Side-chain replacements in a minibinder against a Bacillus 3D domain protein

The target was a 3D domain-containing protein from the Bacillus cereus group, possibly a single domain of it. Its site combined strands, helices and loops, with both charged side chains and exposed backbone.

Target sequence: MAKAKEEERAREIAKAKEEERAKEVSKNNIQSAKRELTVVATAYTADPSENGTYGGRVLTAMGHDLTANPNMRIIAVDPKVIPLGSKVWVEGYGEAIAGDTGSAIKGNRIDVLMGSKSKAMNWGRKTVKVKIL

Starting minibinder, 81 residues: GPLELENLDPDTLRSIYVLARWLRQARGAGPEERRLIEADIRDLVRRFLARGHSVEDVAAAMQAAYPELRGVEAYLRRILQ

A model of the two together, with the target as the first chain:
Amino acid sequence: MAKAKEEERAREIAKAKEEERAKEVSKNNIQSAKRELTVVATAYTADPSENGTYGGRVLTAMGHDLTANPNMRIIAVDPKVIPLGSKVWVEGYGEAIAGDTGSAIKGNRIDVLMGSKSKAMNWGRKTVKVKIL
Amino acid sequence: GPLELENLDPDTLRSIYVLARWLRQARGAGPEERRLIEADIRDLVRRFLARGHSVEDVAAAMQAAYPELRGVEAYLRRILQ
Repeated sequence: MAKAKEEERAREIAKAKEEERAKEVSKNNIQSAKRELTVVATAYTADPSENGTYGGRVLTAMGHDLTANPNMRIIAVDPKVIPLGSKVWVEGYGEAIAGDTGSAIKGNRIDVLMGSKSKAMNWGRKTVKVKIL
Repeated sequence: GPLELENLDPDTLRSIYVLARWLRQARGAGPEERRLIEADIRDLVRRFLARGHSVEDVAAAMQAAYPELRGVEAYLRRILQ
């Protein structure tokens, strides 16, 4: 019993260290970003009622399965402004992949994927910084 | 043509939901932000009109997407003036 408690504490300490290193790596990537934009950001969901399906699945423009991964860090972009496949950091959202598109999303405009309709509505419409990493 | 949600292609369906959320955000915004959101709504609605849809069609689709919305057609007609 004492050994099991010691191992659990060691695991929690190791997890905390790993989390801190991940935050530092993310901070360094943001500081070295290739390009920075100011965009208007709204939100969307992977709900089939809000999207079309392909064989019952909601897919991004790059083919990510959002039905299986509704909380994936994905944004919809104008590919002429932010190339598809770009790794980005979005103020208030975090690191994401520019993996989706939509005809409503053109210019300095993005749509961030949220896990629910209520989270998407609560995101609102805001002007945010985007860094292409 | 008609904009029934169950019959729309993926991009068109997403655009209707985008419009519905933008309208809700515009109603809760201050005057300057509302003006900017309404410009976005206007531009996207005009793309639907250019494809042969009516304001009534777009408004009905938006209402179906967010049933709690009220006065959608009148709103769209006002901002399109």

Nothing was measured in a lab; every structure and outcome here was a computational prediction. At the start, the binder's first helix reached the target around Ser49 to Tyr54 and Asp100 to Ala104, while its second helix met target Ser103, Ala104, Arg109 and Arg125. Each round made replacements in the parent sequence, meaning the best binder up to that point.

Round 1 combined Y17K and W22Y in the first helix. Binder Tyr17 had rested against target Ser49 and Glu50 and hydrogen-bonded to the Ser49 backbone, while binder Trp22 lay on target Arg109. Versus the parent sequence, the pair was predicted to bind worse and was dropped. The variant could not be placed reliably on the target. One or both of the original rings probably supplied useful packing, but their effects could not be separated.

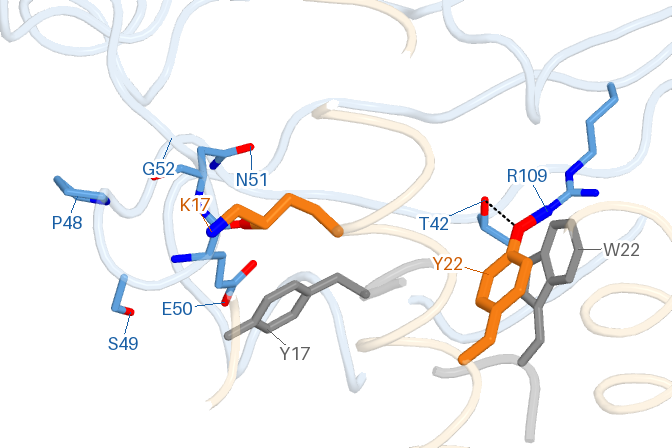
Y17K and W22Y, with old side chains in gray, new ones in orange and target residues, including Ser49, Glu50 and Arg109, in blue. Each close-up shows one of several predicted models, with close polar atoms joined by dashes; only those that persist from model to model count as bonds in the text.

Round 2 paired G28A in the first helix with E33Q in the second. Binder Gly28 had no consistent contact, and binder Glu33 only grazed target Arg125. Relative to the parent sequence, predicted affinity was greatly raised, and both replacements were carried forward. Ala28 brushed target Met121, Gln33 hydrogen-bonded to the backbone of target Arg125, and binder Leu36 settled against that arginine, although binder Arg14 lost its packing on target Tyr44. An amide can donate a hydrogen bond where a carboxylate cannot, and alanine favors a helix more than glycine does, so either change may have helped.

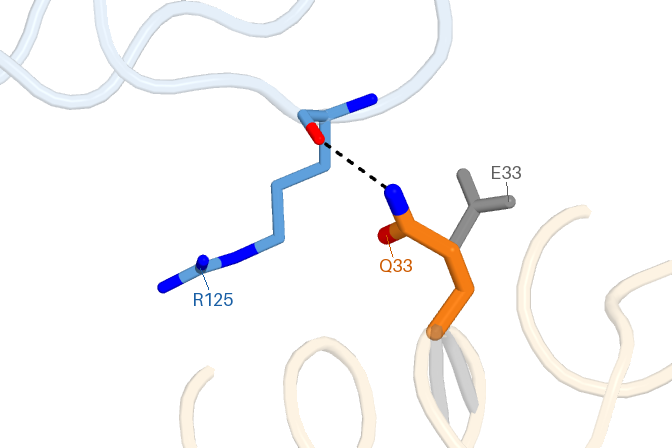
E33Q beside target Arg125, with the old binder laid onto the new pose.

Round 3 made Y66R in a binder loop, where the tyrosine had lightly touched target Ser49. The model indicated a stronger interface, and Arg66 joined the parent sequence. It hydrogen-bonded to the backbone of target Ser49, and binder Gln25 gained a bond to the backbone of target Gly124. These bonds may have outweighed the cost of bringing a positive charge near target Lys117.

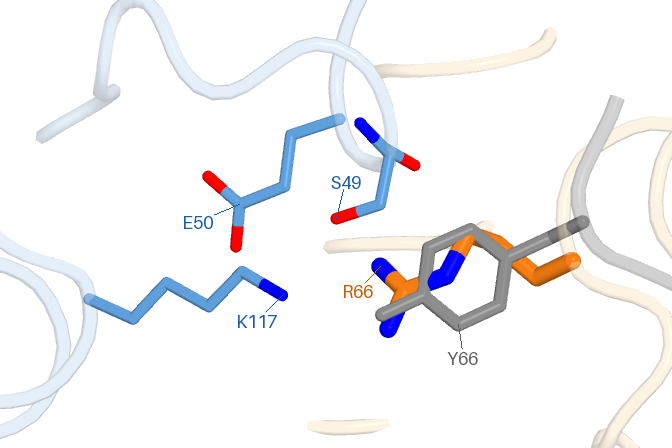
Y66R with target Ser49, Glu50 and Lys117.

Round 4 introduced I37F in the second helix, where the isoleucine had leaned on target Arg125. The variant was predicted to bind better than the parent sequence and took its place. Phe37 covered target Thr42 and Gly124 as well as Arg125, and binder Gln33 now packed against that arginine too. Binder Gln25 lost its bond to target Gly124, and binder Arg47 came near the similarly charged target Lys106. The broad ring probably filled the surface between strand and loop more fully than isoleucine had.

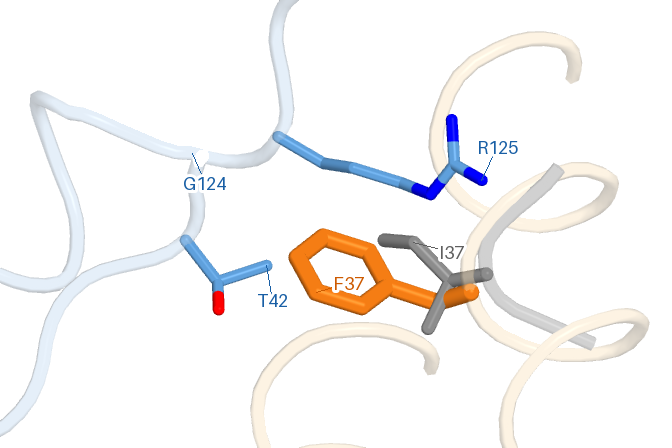
I37F with target Thr42, Gly124 and Arg125.

Round 5 tested A28D, at an alanine in marginal contact with target Met121. Predicted affinity was neither raised nor lowered appreciably, so the binder kept Ala28. The aspartate packed more closely on Met121, but a charged group presumably had little to gain from a nonpolar neighbor.

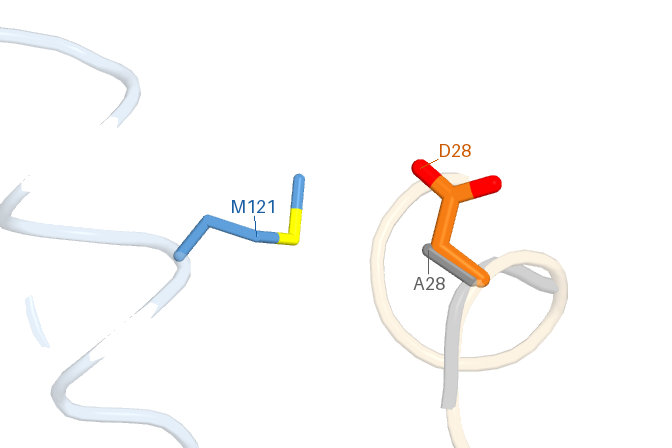
A28D beside target Met121.

Round 6 reversed a charge in the second helix with R47E. The arginine had hydrogen-bonded to the backbone of target Ser103 while sitting near target Lys106. The modelled interface stayed about as strong, and Arg47 was retained. Glu47 formed a salt bridge with Lys106 but gave up the backbone bond, which suggested a roughly even trade.

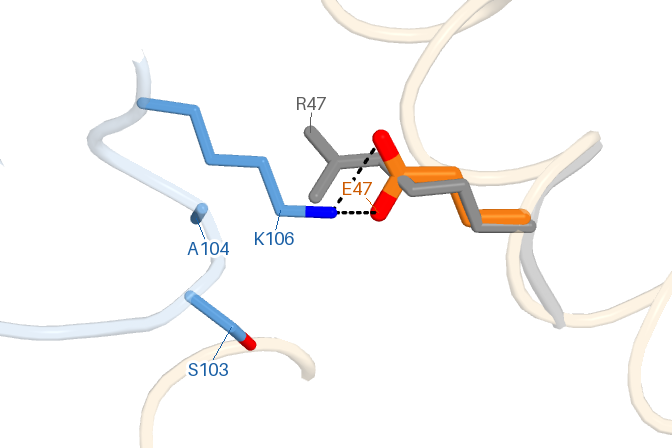
R47E with target Ser103, Ala104 and Lys106.

Round 7 made D11L in the first helix. The aspartate had nestled against target Ser103, hydrogen-bonding to both its side chain and its backbone. Versus the parent sequence, D11L was expected to bind worse and was set aside. Leu11 held only a hydrogen bond to Ser103 through its own backbone. The likely cost was the loss of a polar side chain able to pair with this target loop.

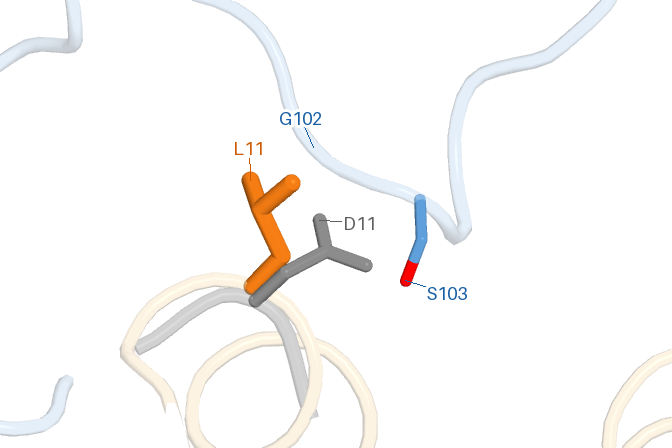
D11L with target Gly102 and Ser103.

Round 8 combined F37H and R47I. Binder Phe37 had spanned target Thr42, Gly124 and Arg125, and binder Arg47 had bonded to the target's Ser103 backbone, near Lys106. Predicted affinity fell sharply, and neither replacement was kept. His37 only skimmed the ring's three former partners, and Ile47 made no lasting contact. Binder Gln33 also stopped packing on target Arg125, while binder Arg14 gained packing on target Thr101. The smaller, more polar ring and the loss of any polar contact at position 47 could both have contributed.

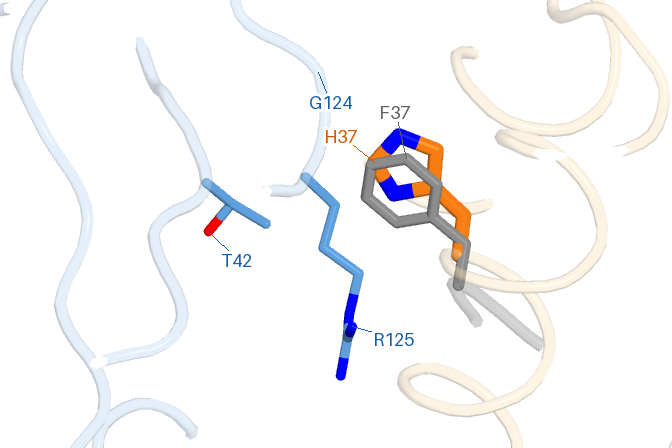
F37H with target Thr42, Gly124 and Arg125.

Round 9 tried D40N in the second helix. The aspartate had formed salt bridges with target Arg109 and Arg125 and also packed against the latter. In the model, interface strength was essentially unchanged, and the parent sequence stood. Asn40 hydrogen-bonded to both arginines, so a short neutral amide apparently could stand in for the charge. Nearby shifts may also have compensated. Binder Trp22 moved from target Arg109 to Thr42, binder Ala28 packed on target Met121, and the backbone of binder Leu36 bonded to target Arg125. Against that, binder Gln33 and Phe37 lost their packing on target Arg125 and Thr42, respectively.

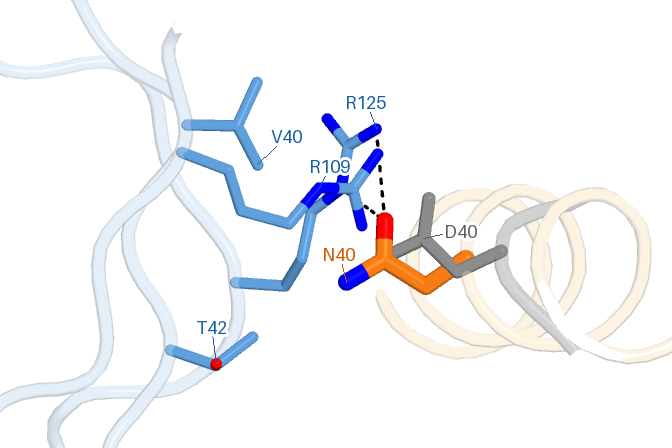
D40N with target Val40, Thr42, Arg109 and Arg125.

Round 10 made R66K. By then binder Arg66 lay near target Lys117 without its earlier bond to target Ser49. The variant was predicted to bind about as well as the parent sequence and was not adopted. Lysine left a positive charge beside Lys117, as arginine had, which probably explained the similar result.

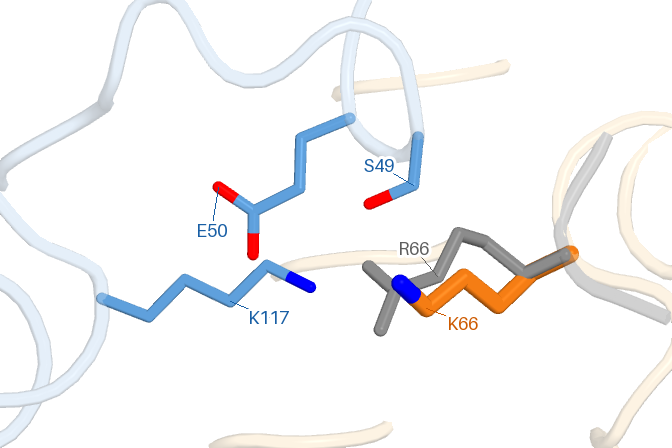
R66K with target Ser49, Glu50 and Lys117.

Round 11 tested D40M, replacing the aspartate that bridged target Arg109 and Arg125. Computed affinity was lowered, and the binder kept Asp40. Methionine lay against target Thr42 and both arginines, while binder Trp22 lost its contact with target Arg109. Nonpolar packing seemed a poor substitute for the salt bridges of aspartate or the hydrogen bonds of asparagine.

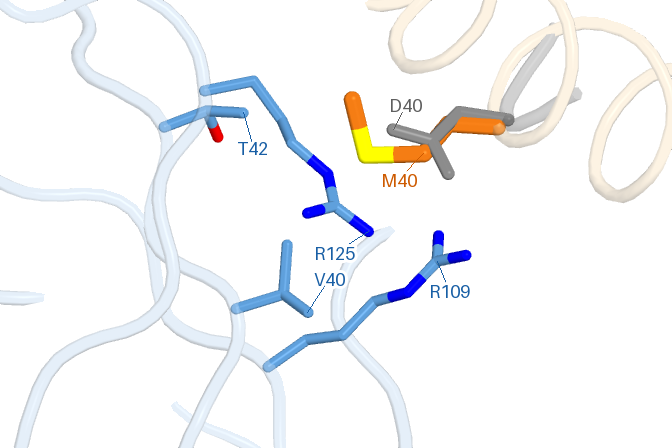
D40M with target Val40, Thr42, Arg109 and Arg125.

Round 12 put D40V at the same position between target Arg109 and Arg125. The model showed a much weaker interface, and the replacement was discarded. No dependable bound arrangement emerged, so there were no new contacts to interpret. Valine lacks a polar group, reaches less far than methionine and suits a helix less well, any of which might have mattered.

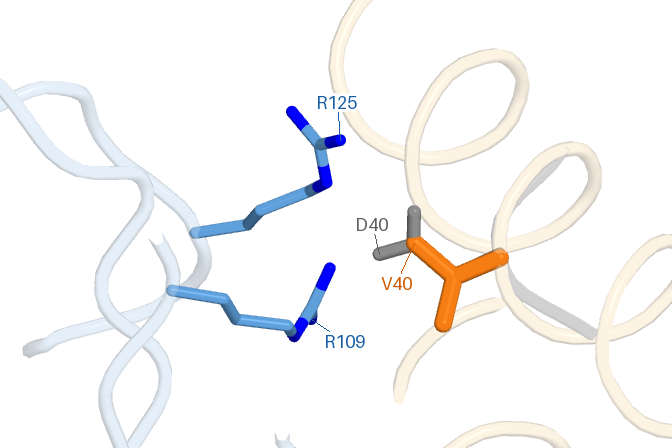
D40V near target Arg109 and Arg125, with the variant laid onto the earlier design's pose.

Round 13 joined L44I in the second helix with A65S in the third. Binder Leu44 had rested on target Ala104, and binder Ala65 had just reached target Ser49. Versus the parent sequence, the pair was predicted to bind worse and went no further. Both new residues kept those contacts, but binder Pro10 and Asp40 lost their packing on target Tyr54 and Arg125, respectively. The local contacts did not explain the decline. A small shift of the binder was possible, though neither replacement could be singled out.

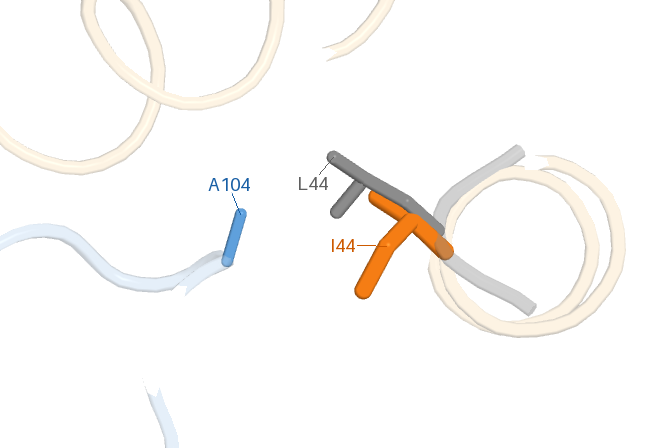
L44I beside target Ala104.

Round 14 made Q25Y in the first helix, where the glutamine had lain against target Met121. Predicted affinity was about level with that of the parent sequence, so Gln25 stayed. Tyrosine contacted target Ala120 and Met121 and hydrogen-bonded to the backbone of target Ala43, while binder Ala28 drew closer to Met121. Why these extra contacts brought no gain was unclear.

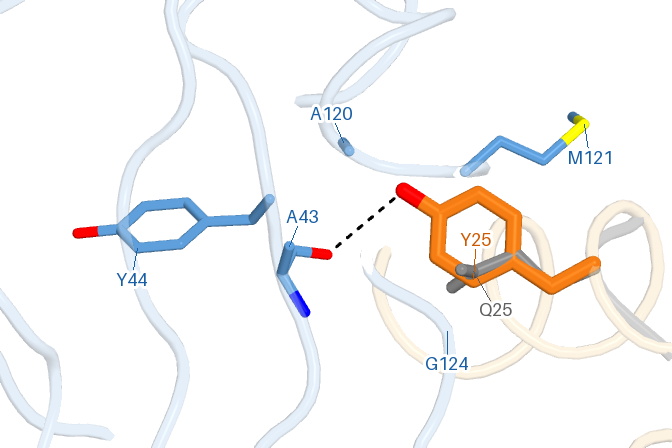
Q25Y with target Ala43, Tyr44, Ala120, Met121 and Gly124.

Round 15 tried L13I, at a first-helix leucine that sat on target Gly52. The modelled interface kept roughly its strength, and Leu13 remained. Isoleucine made only glancing contact with Gly52, suggesting that close packing there contributed little.

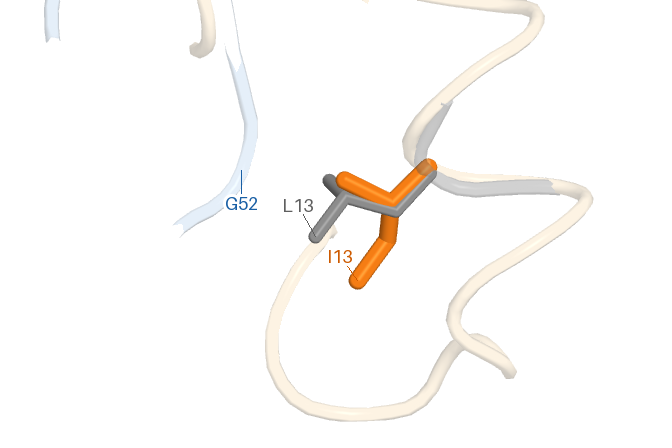
L13I beside target Gly52.

Round 16 introduced A65T, where the alanine had made faint contact with target Ser49. The variant was expected to bind about as well as the parent sequence, which was kept. Threonine likewise only brushed Ser49. Elsewhere, binder Ala28 packed on target Met121 and binder Arg47 was no longer close to target Lys106. Position 65 probably lay too near the edge of the interface for this change to matter.

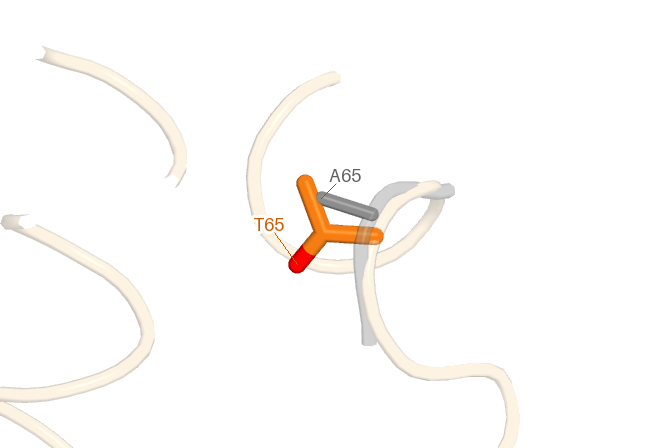
A65T, with no target residue close enough to be drawn.

Round 17 tested Q25F, again replacing the glutamine beside target Met121. Computed affinity was neither clearly raised nor lowered, and Gln25 was retained. Phenylalanine packed against target Ala120 and Met121, and binder Ala28 also closed on Met121. Together with the tyrosine result, this implied that the spot had room for a ring but did not reward one, with or without a hydroxyl.

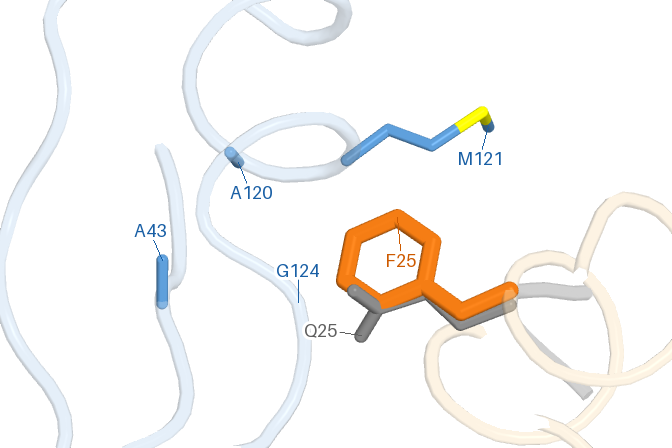
Q25F with target Ala43, Ala120, Met121 and Gly124.

Round 18 combined F37E and D40Q. Binder Phe37 had covered target Thr42, Gly124 and Arg125, and binder Asp40 had paired with target Arg109 and Arg125. The model indicated a greatly weakened interface, and the pair was rejected. Its placement on the target was too uncertain to assign contacts. Removing the ring while lengthening and neutralizing its neighbor plausibly disrupted the patch around Arg125, but the share of each replacement was unknown.

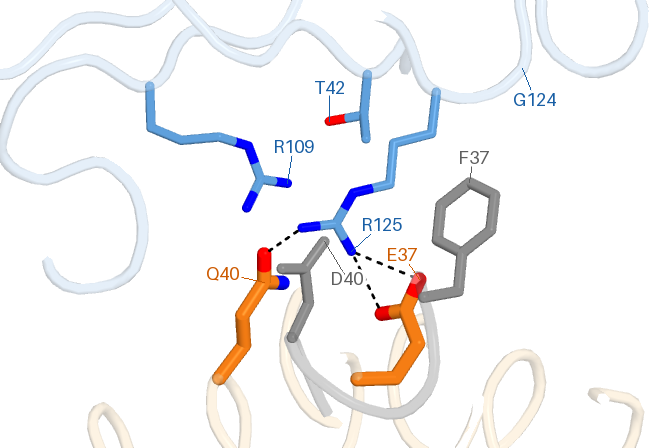
F37E and D40Q with target Thr42, Arg109, Gly124 and Arg125.

The best design overall was the parent sequence from round 4, carrying G28A, E33Q, I37F and Y66R. It was predicted to bind far better than the start, and its interface was modelled with confidence.

Final sequence: GPLELENLDPDTLRSIYVLARWLRQARAAGPEQRRLFEADIRDLVRRFLARGHSVEDVAAAMQAARPELRGVEAYLRRILQ

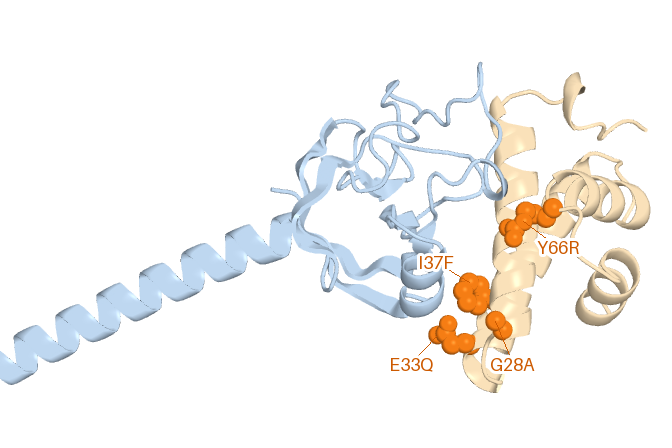
The whole final complex, with the target in pale blue, the binder in pale orange and the side chains that differ from the start as orange spheres.

Overall, the predictions favored a binder whose second helix gathered around target Arg125. That meant a broad nonpolar ring at binder position 37 and a short polar side chain, aspartate or asparagine, at position 40 to engage target Arg109 and Arg125. They also favored binder Ala28 and Gln33, introduced as a pair, arginine or lysine over tyrosine at position 66, and binder Asp11 facing target Ser103. Binder Arg14, Arg21 and Arg24 formed modelled salt bridges with target Asp100, Asp111 and Glu50, respectively, although their importance was not tested.

The predictions were largely indifferent to the single replacements tried on later parents at binder positions 13, 25, 28, 47 and 65, even where contacts were added. They disfavored nonpolar side chains at positions 11 and 40, the paired replacement of binder Tyr17 and Trp22, and L44I together with A65S. The largest predicted losses came with valine at position 40 and with the two pairs that exchanged binder Phe37 for a polar residue.